The target is a replication initiation factor domain-containing protein from Lactobacillus.

Target sequence: MKDTNLVVTIDWLEFTVLNAQMANVMELLGLDIAEFSQLSKGRYGYQSQIKWKNGNIFIMFTPTNDEEDIKNVKVNLKSGVHVIISGQGCRQYSVKNDLIALMRELHARDRVNFTRIDLAIDDFESEIINYDRIHKAAIAGEFTSRWSKWDEVNSRQTSTNEYLGRTMYFGSQASDLFCRIYDKTCGTQEE

Starting minibinder: MKKTAYEQSKEILEEFYKNYKDAKSKKLFKEALEFIKFVLDPKNAKGSSKGRPPVTLRIKPKKKK

Predicted complex (target, then binder):
């Protein structure tokens, strides 16, 4: 069976660039600092956060100088610059840029720490991914060596008990490997 | 020739894990690929395309020193 009609995309890329200033990070991303606006709060222990105006790319840092213009801000080199490219951000960034090329550029630097990647597997034209088979495997205990728990969330029409939606989750948000699988055959409620 | 979904996944994860040499990272990389291979098993039945990705796999490696 061929799976060449499946599309695999990066749906989250998160990393920290240590020993770098904002200009270095903008060069790595291939983006212009003028395309970013400052948010009211930092995140994850960083004092400041900026967001790309064209999409969901978030950059966090801790300033070391008292400067209002983000072009002139100096960044704490030890905490570095933390970058989140979210699901929509990955798609928006990929219009003109290549996420794999970005990872290659980041690995060429001395001090980069990757914290998260998400892969999304989409079955546009091929019907290879089978929810019921994976669900049966989970019930049979085939994943106990990897995950201590899994969850399912089901939604049913009250009159027929037919599924309106089914989703399995393996692991949790704290896990080093977390998986969400939803049943594509239950999508009629979006009409 | 188009790359398979498994080959695409492997290329992405190989780049992501390029500089992670510790045993835990290697194990996590292997386990992620093994699960993707299971999900893509050709024994799967045909379903409908809805434009939403049916599978999302999130990976959080240990912090590199």
């Amino acid at each position: 069976m061929k799976d060449t009609n499946l599309v695999v995309t990066i749906d989250w890329l998160e990393f920290t660039v240590l020993n770098a200033q904002m200009a270095n990070v903008m060069e790595l991303l291939g983006l212009d600092i003028a395309e970013f606006s400052q948010l009211s709060k930092g995140r994850y222990g960083y004092q400041s956060q900026i967001k790309w105006k064209n999409g969901n790319i978030f950059i966090m840092f801790t300033p070391t100088n008292d400067e209002e213009d983000i072009k002139n801000v100096k960044v704490n080199l030890k905490s570095g610059v933390h970058v989140i490219i979210s699901g929509q951000g990955c798609r928006q960034y990929s219009v003109k840029n290549d996420l794999i090329a970005l990872m290659r550029e980041l690995h060429a630097r001395d001090r980069v720490n990757f914290t998260r990647i998400d892969l999304a597997i989409d079955d546009f034209e091929s019907e290879i991914i089978n929810y019921d088979r994976i669900h049966k495997a989970a019930i049979a205990g085939e994943f106990t060596s990897r995950w201590s728990k899994w969850d399912e969330v089901n939604s049913r029409q009250t009159s027929t008990n037919e599924y309106l939606g089914r989703t399995m989750y393996f692991g949790s948000q704290a896990s080093d490997l977390f998986c969400r699988i939803y049943d594509k055959t239950c999508g009629t409620q979006e009409e | 020739m188009k790359k398979t979904a498994y080959e695409q996944s492997k290329e992405i994860l190989e780049e992501f894990y390029k500089n992670y040499k510790d045993a835990k990272s290697k194990k996590l990389f292997k386990e992620a690929l093994e699960f993707i291979k299971f999900v893509l098993d050709p024994k799967n039945a045909k379903g409908s395309s809805k434009g939403r990705p049916p599978v999302t796999l999130r990976i959080k490696p240990k912090k590199k020193k």

Every structure and binding outcome described here is computed, not measured in an experiment.

The first design makes three replacements in the starting binder, our parent: Q8→H, N44→E and K64→L. Q8 hydrogen-bonds to the backbone of target V8, while loop residues N44 and K64 only graze the target. Predicted binding is essentially unchanged, so the parent stays. H8 loses the hydrogen bond and E44 gains a backbone one with target N130, perhaps an even trade.

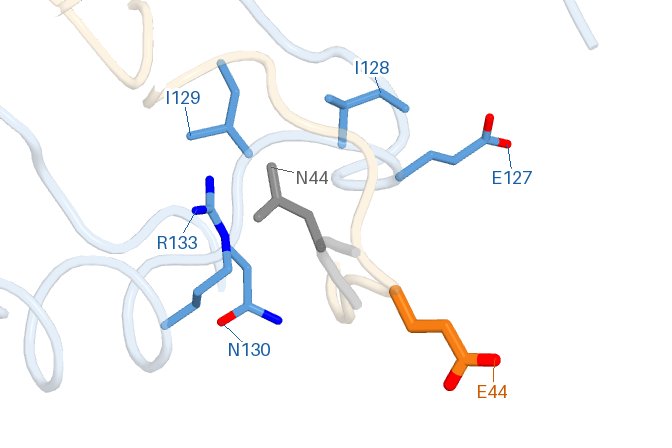
N44→E beside target N130 and R133, with the old side chain gray, the new one orange and target residues blue. Here and below, any dashes link polar atoms that lie close in one sampled model; the text follows the consensus of the predictions, so the two can differ.

Next come F16→L and L40→E. F16, on the binder's first helix, nestles among target L13, M103, F114, R116 and I117; L40, on the second, touches target I129. The design comes out behind in the prediction and has no reliable placement. Either a smaller side chain in that pocket or a charge beside isoleucine could be responsible.

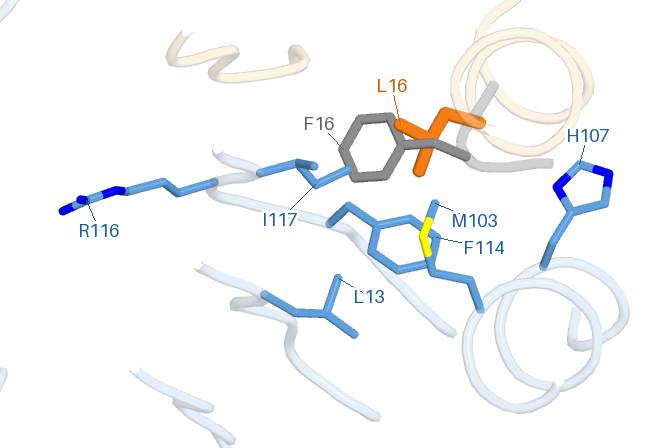
F16→L among target L13, M103, F114 and I117.

N44→Y and K63→P alter a loop residue that skims target I128 through N130 and a tail residue with no lasting contact. The prediction is level with the parent. Y44 lies against target R133 and A137 and hydrogen-bonds to E142, but losses along the binder's second helix may offset this.

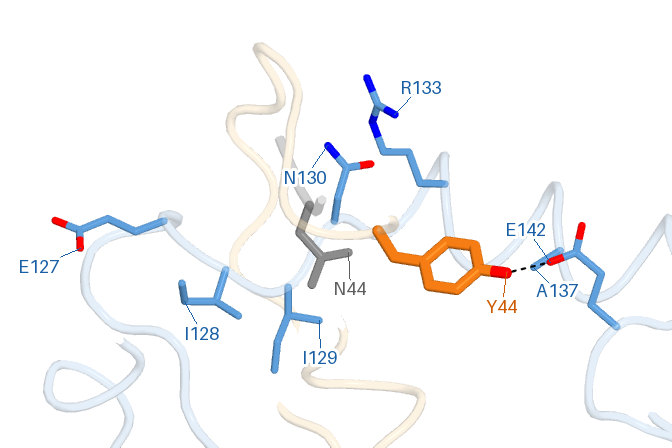
N44→Y near target R133, A137 and E142.

Y6→F and K63→R, both peripheral, accompany F16→Q in the pocket by target F114. Predicted binding is greatly reduced, and the model cannot settle on a complex. A polar amide among mostly nonpolar neighbors is a plausible cause, though it is not tested alone.

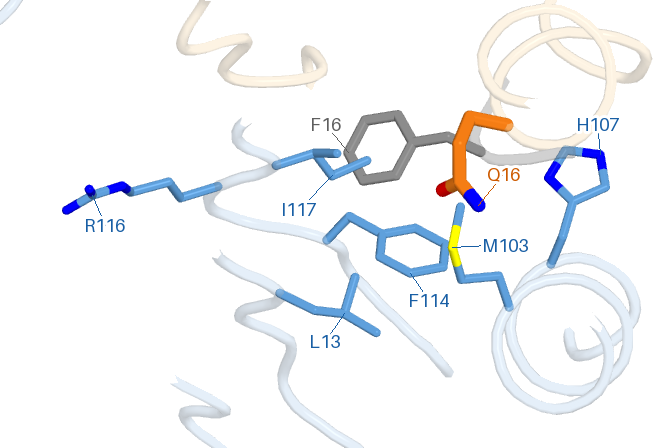
F16→Q among target M103, F114 and I117.

F16→T changes the same pocket residue, and R52→Y changes a binder strand residue resting on target Y182. Predicted binding holds about steady. T16 retains only target I117, while Y52 touches Y182 and Q189, and binder K24 gains a salt bridge to target D176. These gains may compensate; in this combination, at least, phenylalanine is dispensable.

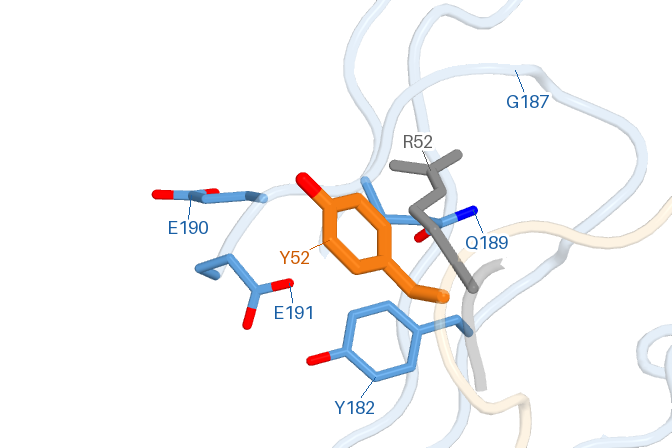
R52→Y beside target Y182 and Q189.

The replacements L13→G, K46→Y and R52→F affect contacts with target L119, E127 and Y182, respectively. This design falls far behind in the prediction, with no trustworthy arrangement. Since an aromatic residue at 52 was just tolerated, I suspect G13, which removes a hydrophobic contact and can destabilize a helix.

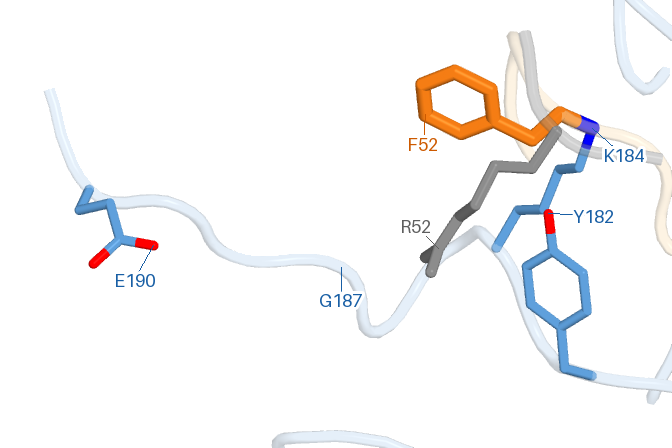
R52→F near target Y182 and K184.

K3→Q, Q8→F and N44→Y involve two fringe residues and the glutamine bonded to target V8. Predicted binding is reduced. F8 meets target V8 and I100 without the hydrogen bond, and Y44 now contacts only R133. Histidine also gave up that bond with no net penalty, so the contacts leave the decline unexplained.

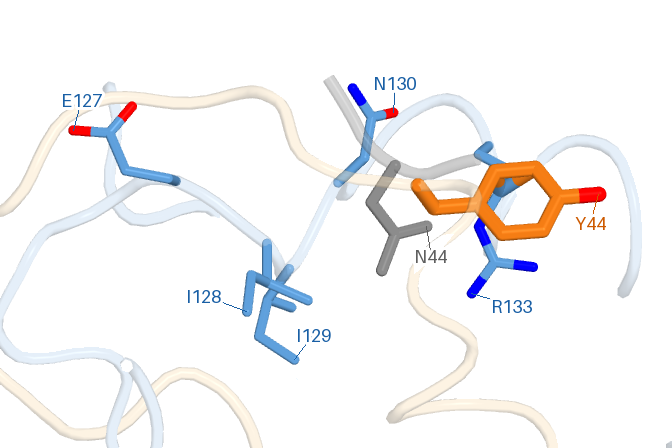
N44→Y beside target N130 and R133.

Now take A32→T, R52→G and R58→N. A32 just reaches target L177, R52 leans on Y182, and R58 forms a salt bridge with target D118 while sitting near the positive R116. The design comes out ahead in the prediction and becomes the parent. T32 contacts L177 more fully, G52 pairs its backbone with target D123, and N58 hydrogen-bonds to D118 without the like-charge encounter. Any of these could contribute.

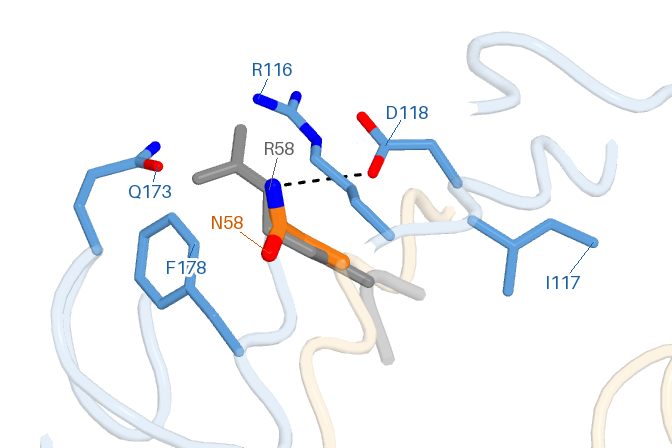
R58→N beside target R116, D118 and F178.

In this parent, E31→W, F35→Y and K46→T replace a salt-bridge partner of target R146, a ring among target F143, W147 and C179, and a residue whose backbone bonds to target N130. Predicted binding drops sharply. W31 rests against R146 and Y35 hydrogen-bonds to its backbone, but the salt bridge is gone and T46 loses contact. The added bulk apparently does not repay the lost polar interactions.

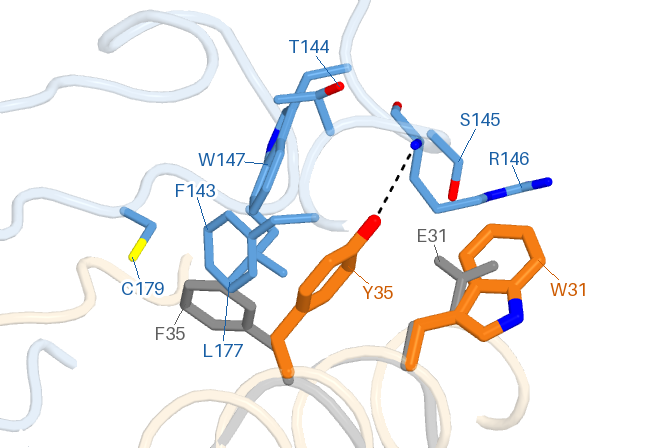
F35→Y and E31→W near target F143, R146 and W147.

F16→L returns with N19→L and P61→K. Beyond the pocket residue, N19 hydrogen-bonds to target H107, and P61 brushes target T115 and D176. The prediction puts this far behind the parent, and the binder's position is uncertain. Leucine cannot reproduce the N19 side-chain hydrogen bond, which may compound the pocket change.

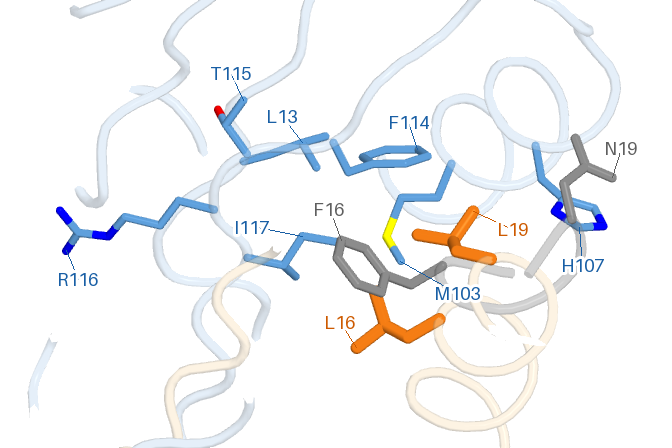
F16→L and N19→L near target M103, H107 and F114.

Another design combines F16→K with K37→R and A45→L. K37 has no regular partner, and A45 lightly touches target E127 and I128. Predicted binding is much reduced, without a dependable complex. Lysine at 16 would bring positive charge into a greasy pocket beside target R116, a likely liability.

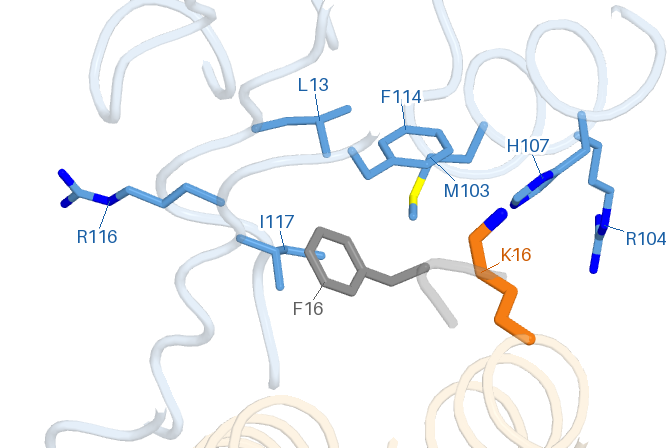
F16→K near target F114 and R116, with the variant overlaid on the parent's pose.

F16→G and F38→V remove two rings, one from the F114 pocket and one from target A137 and F143. The result is a large predicted loss, with no convincing docking. Shrinking hydrophobic contacts on both helices probably removes too much support at once.

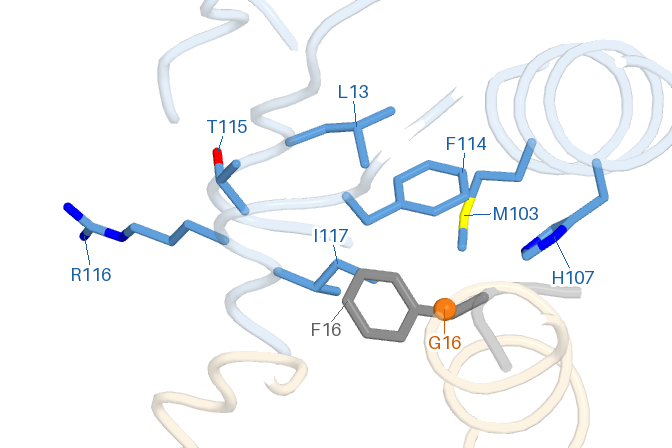
F16→G among target M103, F114 and I117.

A45→V and K46→R change neighboring loop residues, one skirting target E127 and I128, the other backbone-bonded to N130. Here the design comes out behind in the prediction. V45 contacts E127, and R46 bonds to I128 instead of N130. The loop seems to rearrange, although the contacts do not show why that costs anything.

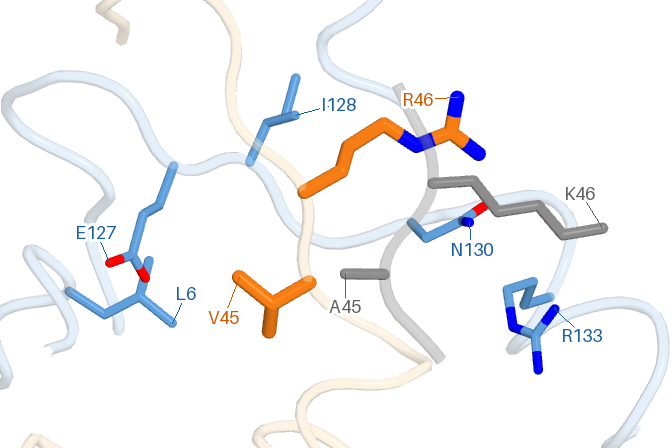
A45→V and K46→R near target E127, I128 and N130.

With Q8→F, E15→D and L40→G, the affected contacts are target V8, a salt bridge to target R104, and target I129. Predicted binding is heavily reduced and the placement is unresolved. Aspartate may be too short for the bridge, and glycine strips a hydrophobic side chain from a helix.

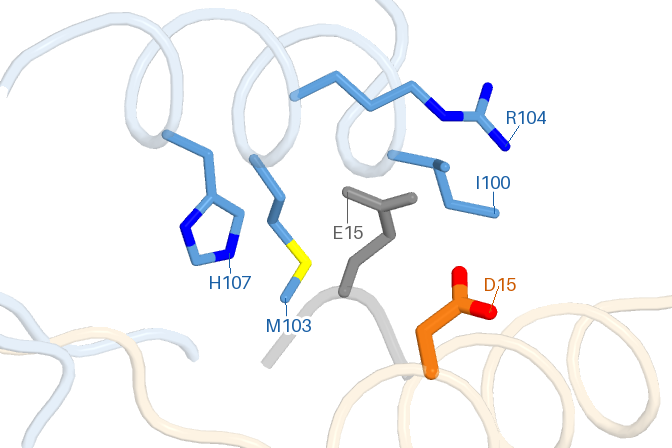
E15→D near target R104 and H107, with the variant overlaid on the parent's pose.

Y6→R, N19→S and E31→Q change an unengaged residue, the partner of target H107 and the partner of target R146. The design lands far behind in the prediction, lacking a credible binding mode. Serine shortens one polar side chain and glutamine neutralizes another, so two interactions may fail together.

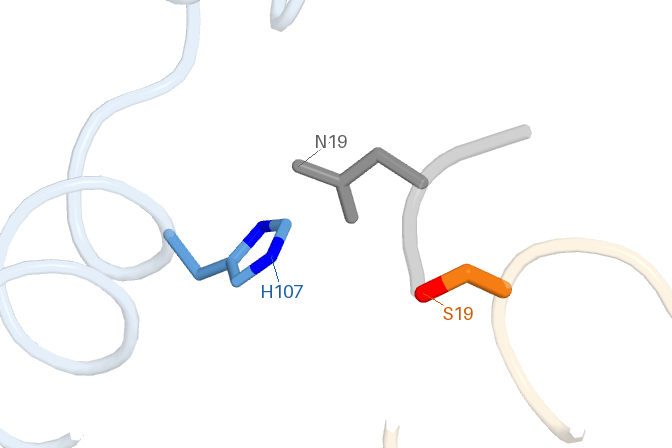
N19→S beside target H107, with the variant overlaid on the parent's pose.

K3→H alters a residue grazing target T4, and P53→I a strand residue against target I129, I181 and Y182. Predicted binding is improved, and both replacements enter the parent. H3 makes no persistent contact, whereas I53 pairs its backbone with target D123 and touches S126, I129 and D183. Unlike proline, isoleucine has a backbone NH and suits strands, making it the likelier contributor.

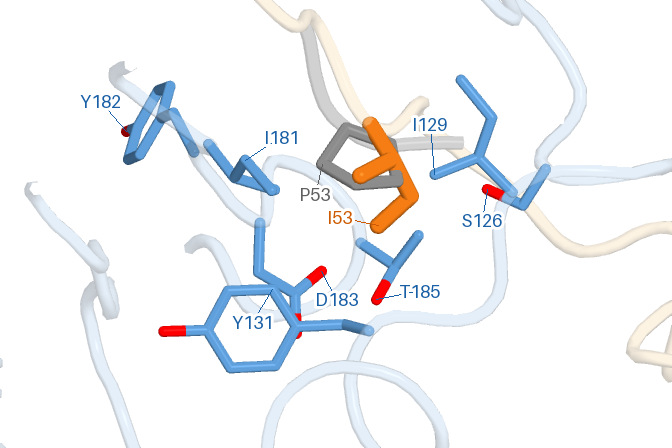
P53→I among target S126, I129 and D183.

K50→S changes a residue just reaching target T185, while N58→R restores arginine against target D118 and F178. Predicted binding hardly moves, and the parent is kept. R58 preserves the backbone pairing with F178 and again approaches target R116. This suggests that relieving that repulsion was not the main source of the earlier gain.

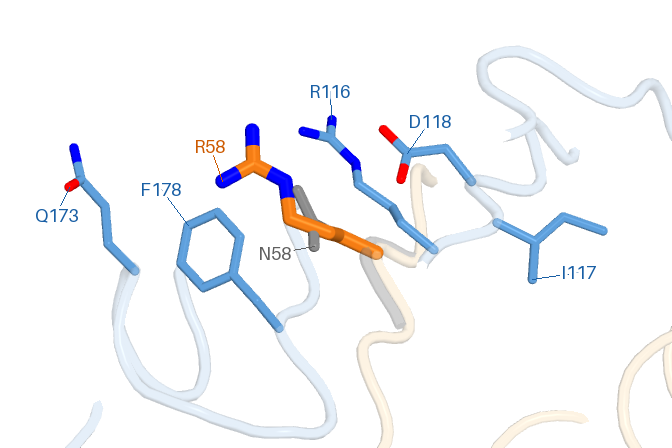
N58→R beside target R116, D118 and F178.

Then come K26→Q, F38→Y and P54→H. K26 is off the interface, F38 contacts target I134, A137 and F143, and P54 pairs with target Y182. The design comes out ahead in the prediction, and all three are retained. Y38 contacts target R133 and F143, while H54 hydrogen-bonds to target D11 and pairs with R180. The binder strand slips by two residues, so that G52 now pairs with Y182 and I53 with I121. Removing proline may permit this register, though no replacement is isolated.

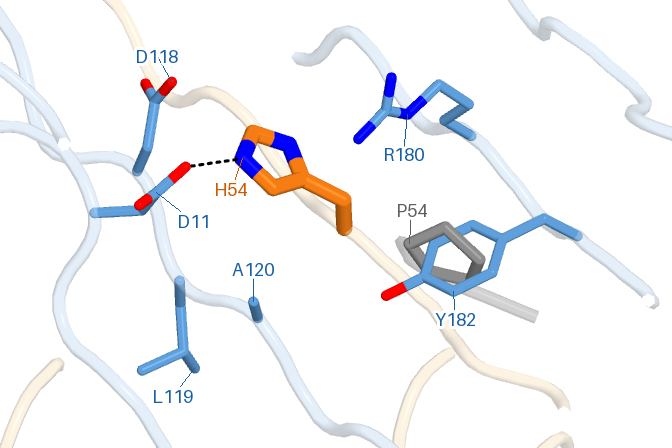
P54→H near target D11, D118 and R180, with the old binder overlaid on the new pose.

This is the best design of the run, far ahead of the start in predicted binding and with a confidently modelled interface. It carries K3→H, K26→Q, A32→T, F38→Y, R52→G, P53→I, P54→H and R58→N.

Final sequence: MKHTAYEQSKEILEEFYKNYKDAKSQKLFKETLEFIKYVLDPKNAKGSSKGGIHVTLNIKPKKKK

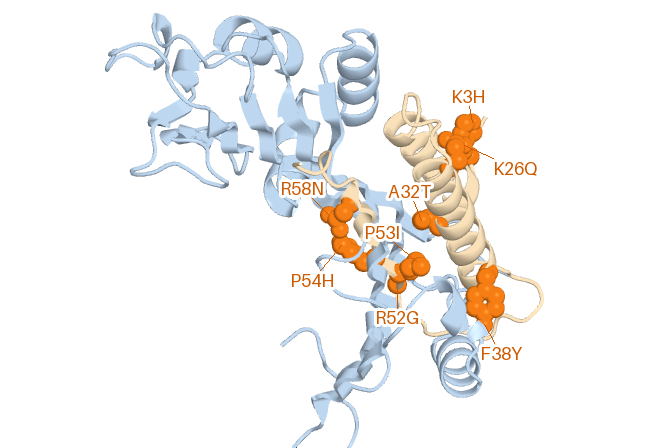
The final complex, with the target pale blue, the binder pale orange and side chains differing from the start as orange spheres.

The predictions favor a binder strand, residues 50 to 59, that pairs its backbone with the target on both sides, along T115 to D123 and D176 to K184. Glycine at 52 and no proline at 53 or 54 suit this arrangement. Hydrophobic I53, V55 and L57 cover target I121, L119 and I117, while polar H54 and T56 meet the acidic D11 and D118.

On the helices, the predictions favor nonpolar side chains at 12, 13, 39 and 40, and aromatic rings at 35 and 38 against target F143. Phenylalanine is the safest choice at 16: only threonine, alongside R52→Y, holds level. At the rim, keep E15 for target R104, N19 for H107, and E31, which bridged to R146 in earlier parents.

Avoid glycine or charge at the hydrophobic helix positions, and be wary of shortening or neutralizing the polar partners. Extra contacts from loop positions 44 to 46 bring no predicted gain. Because every design changes several residues, these preferences are inferences from combinations.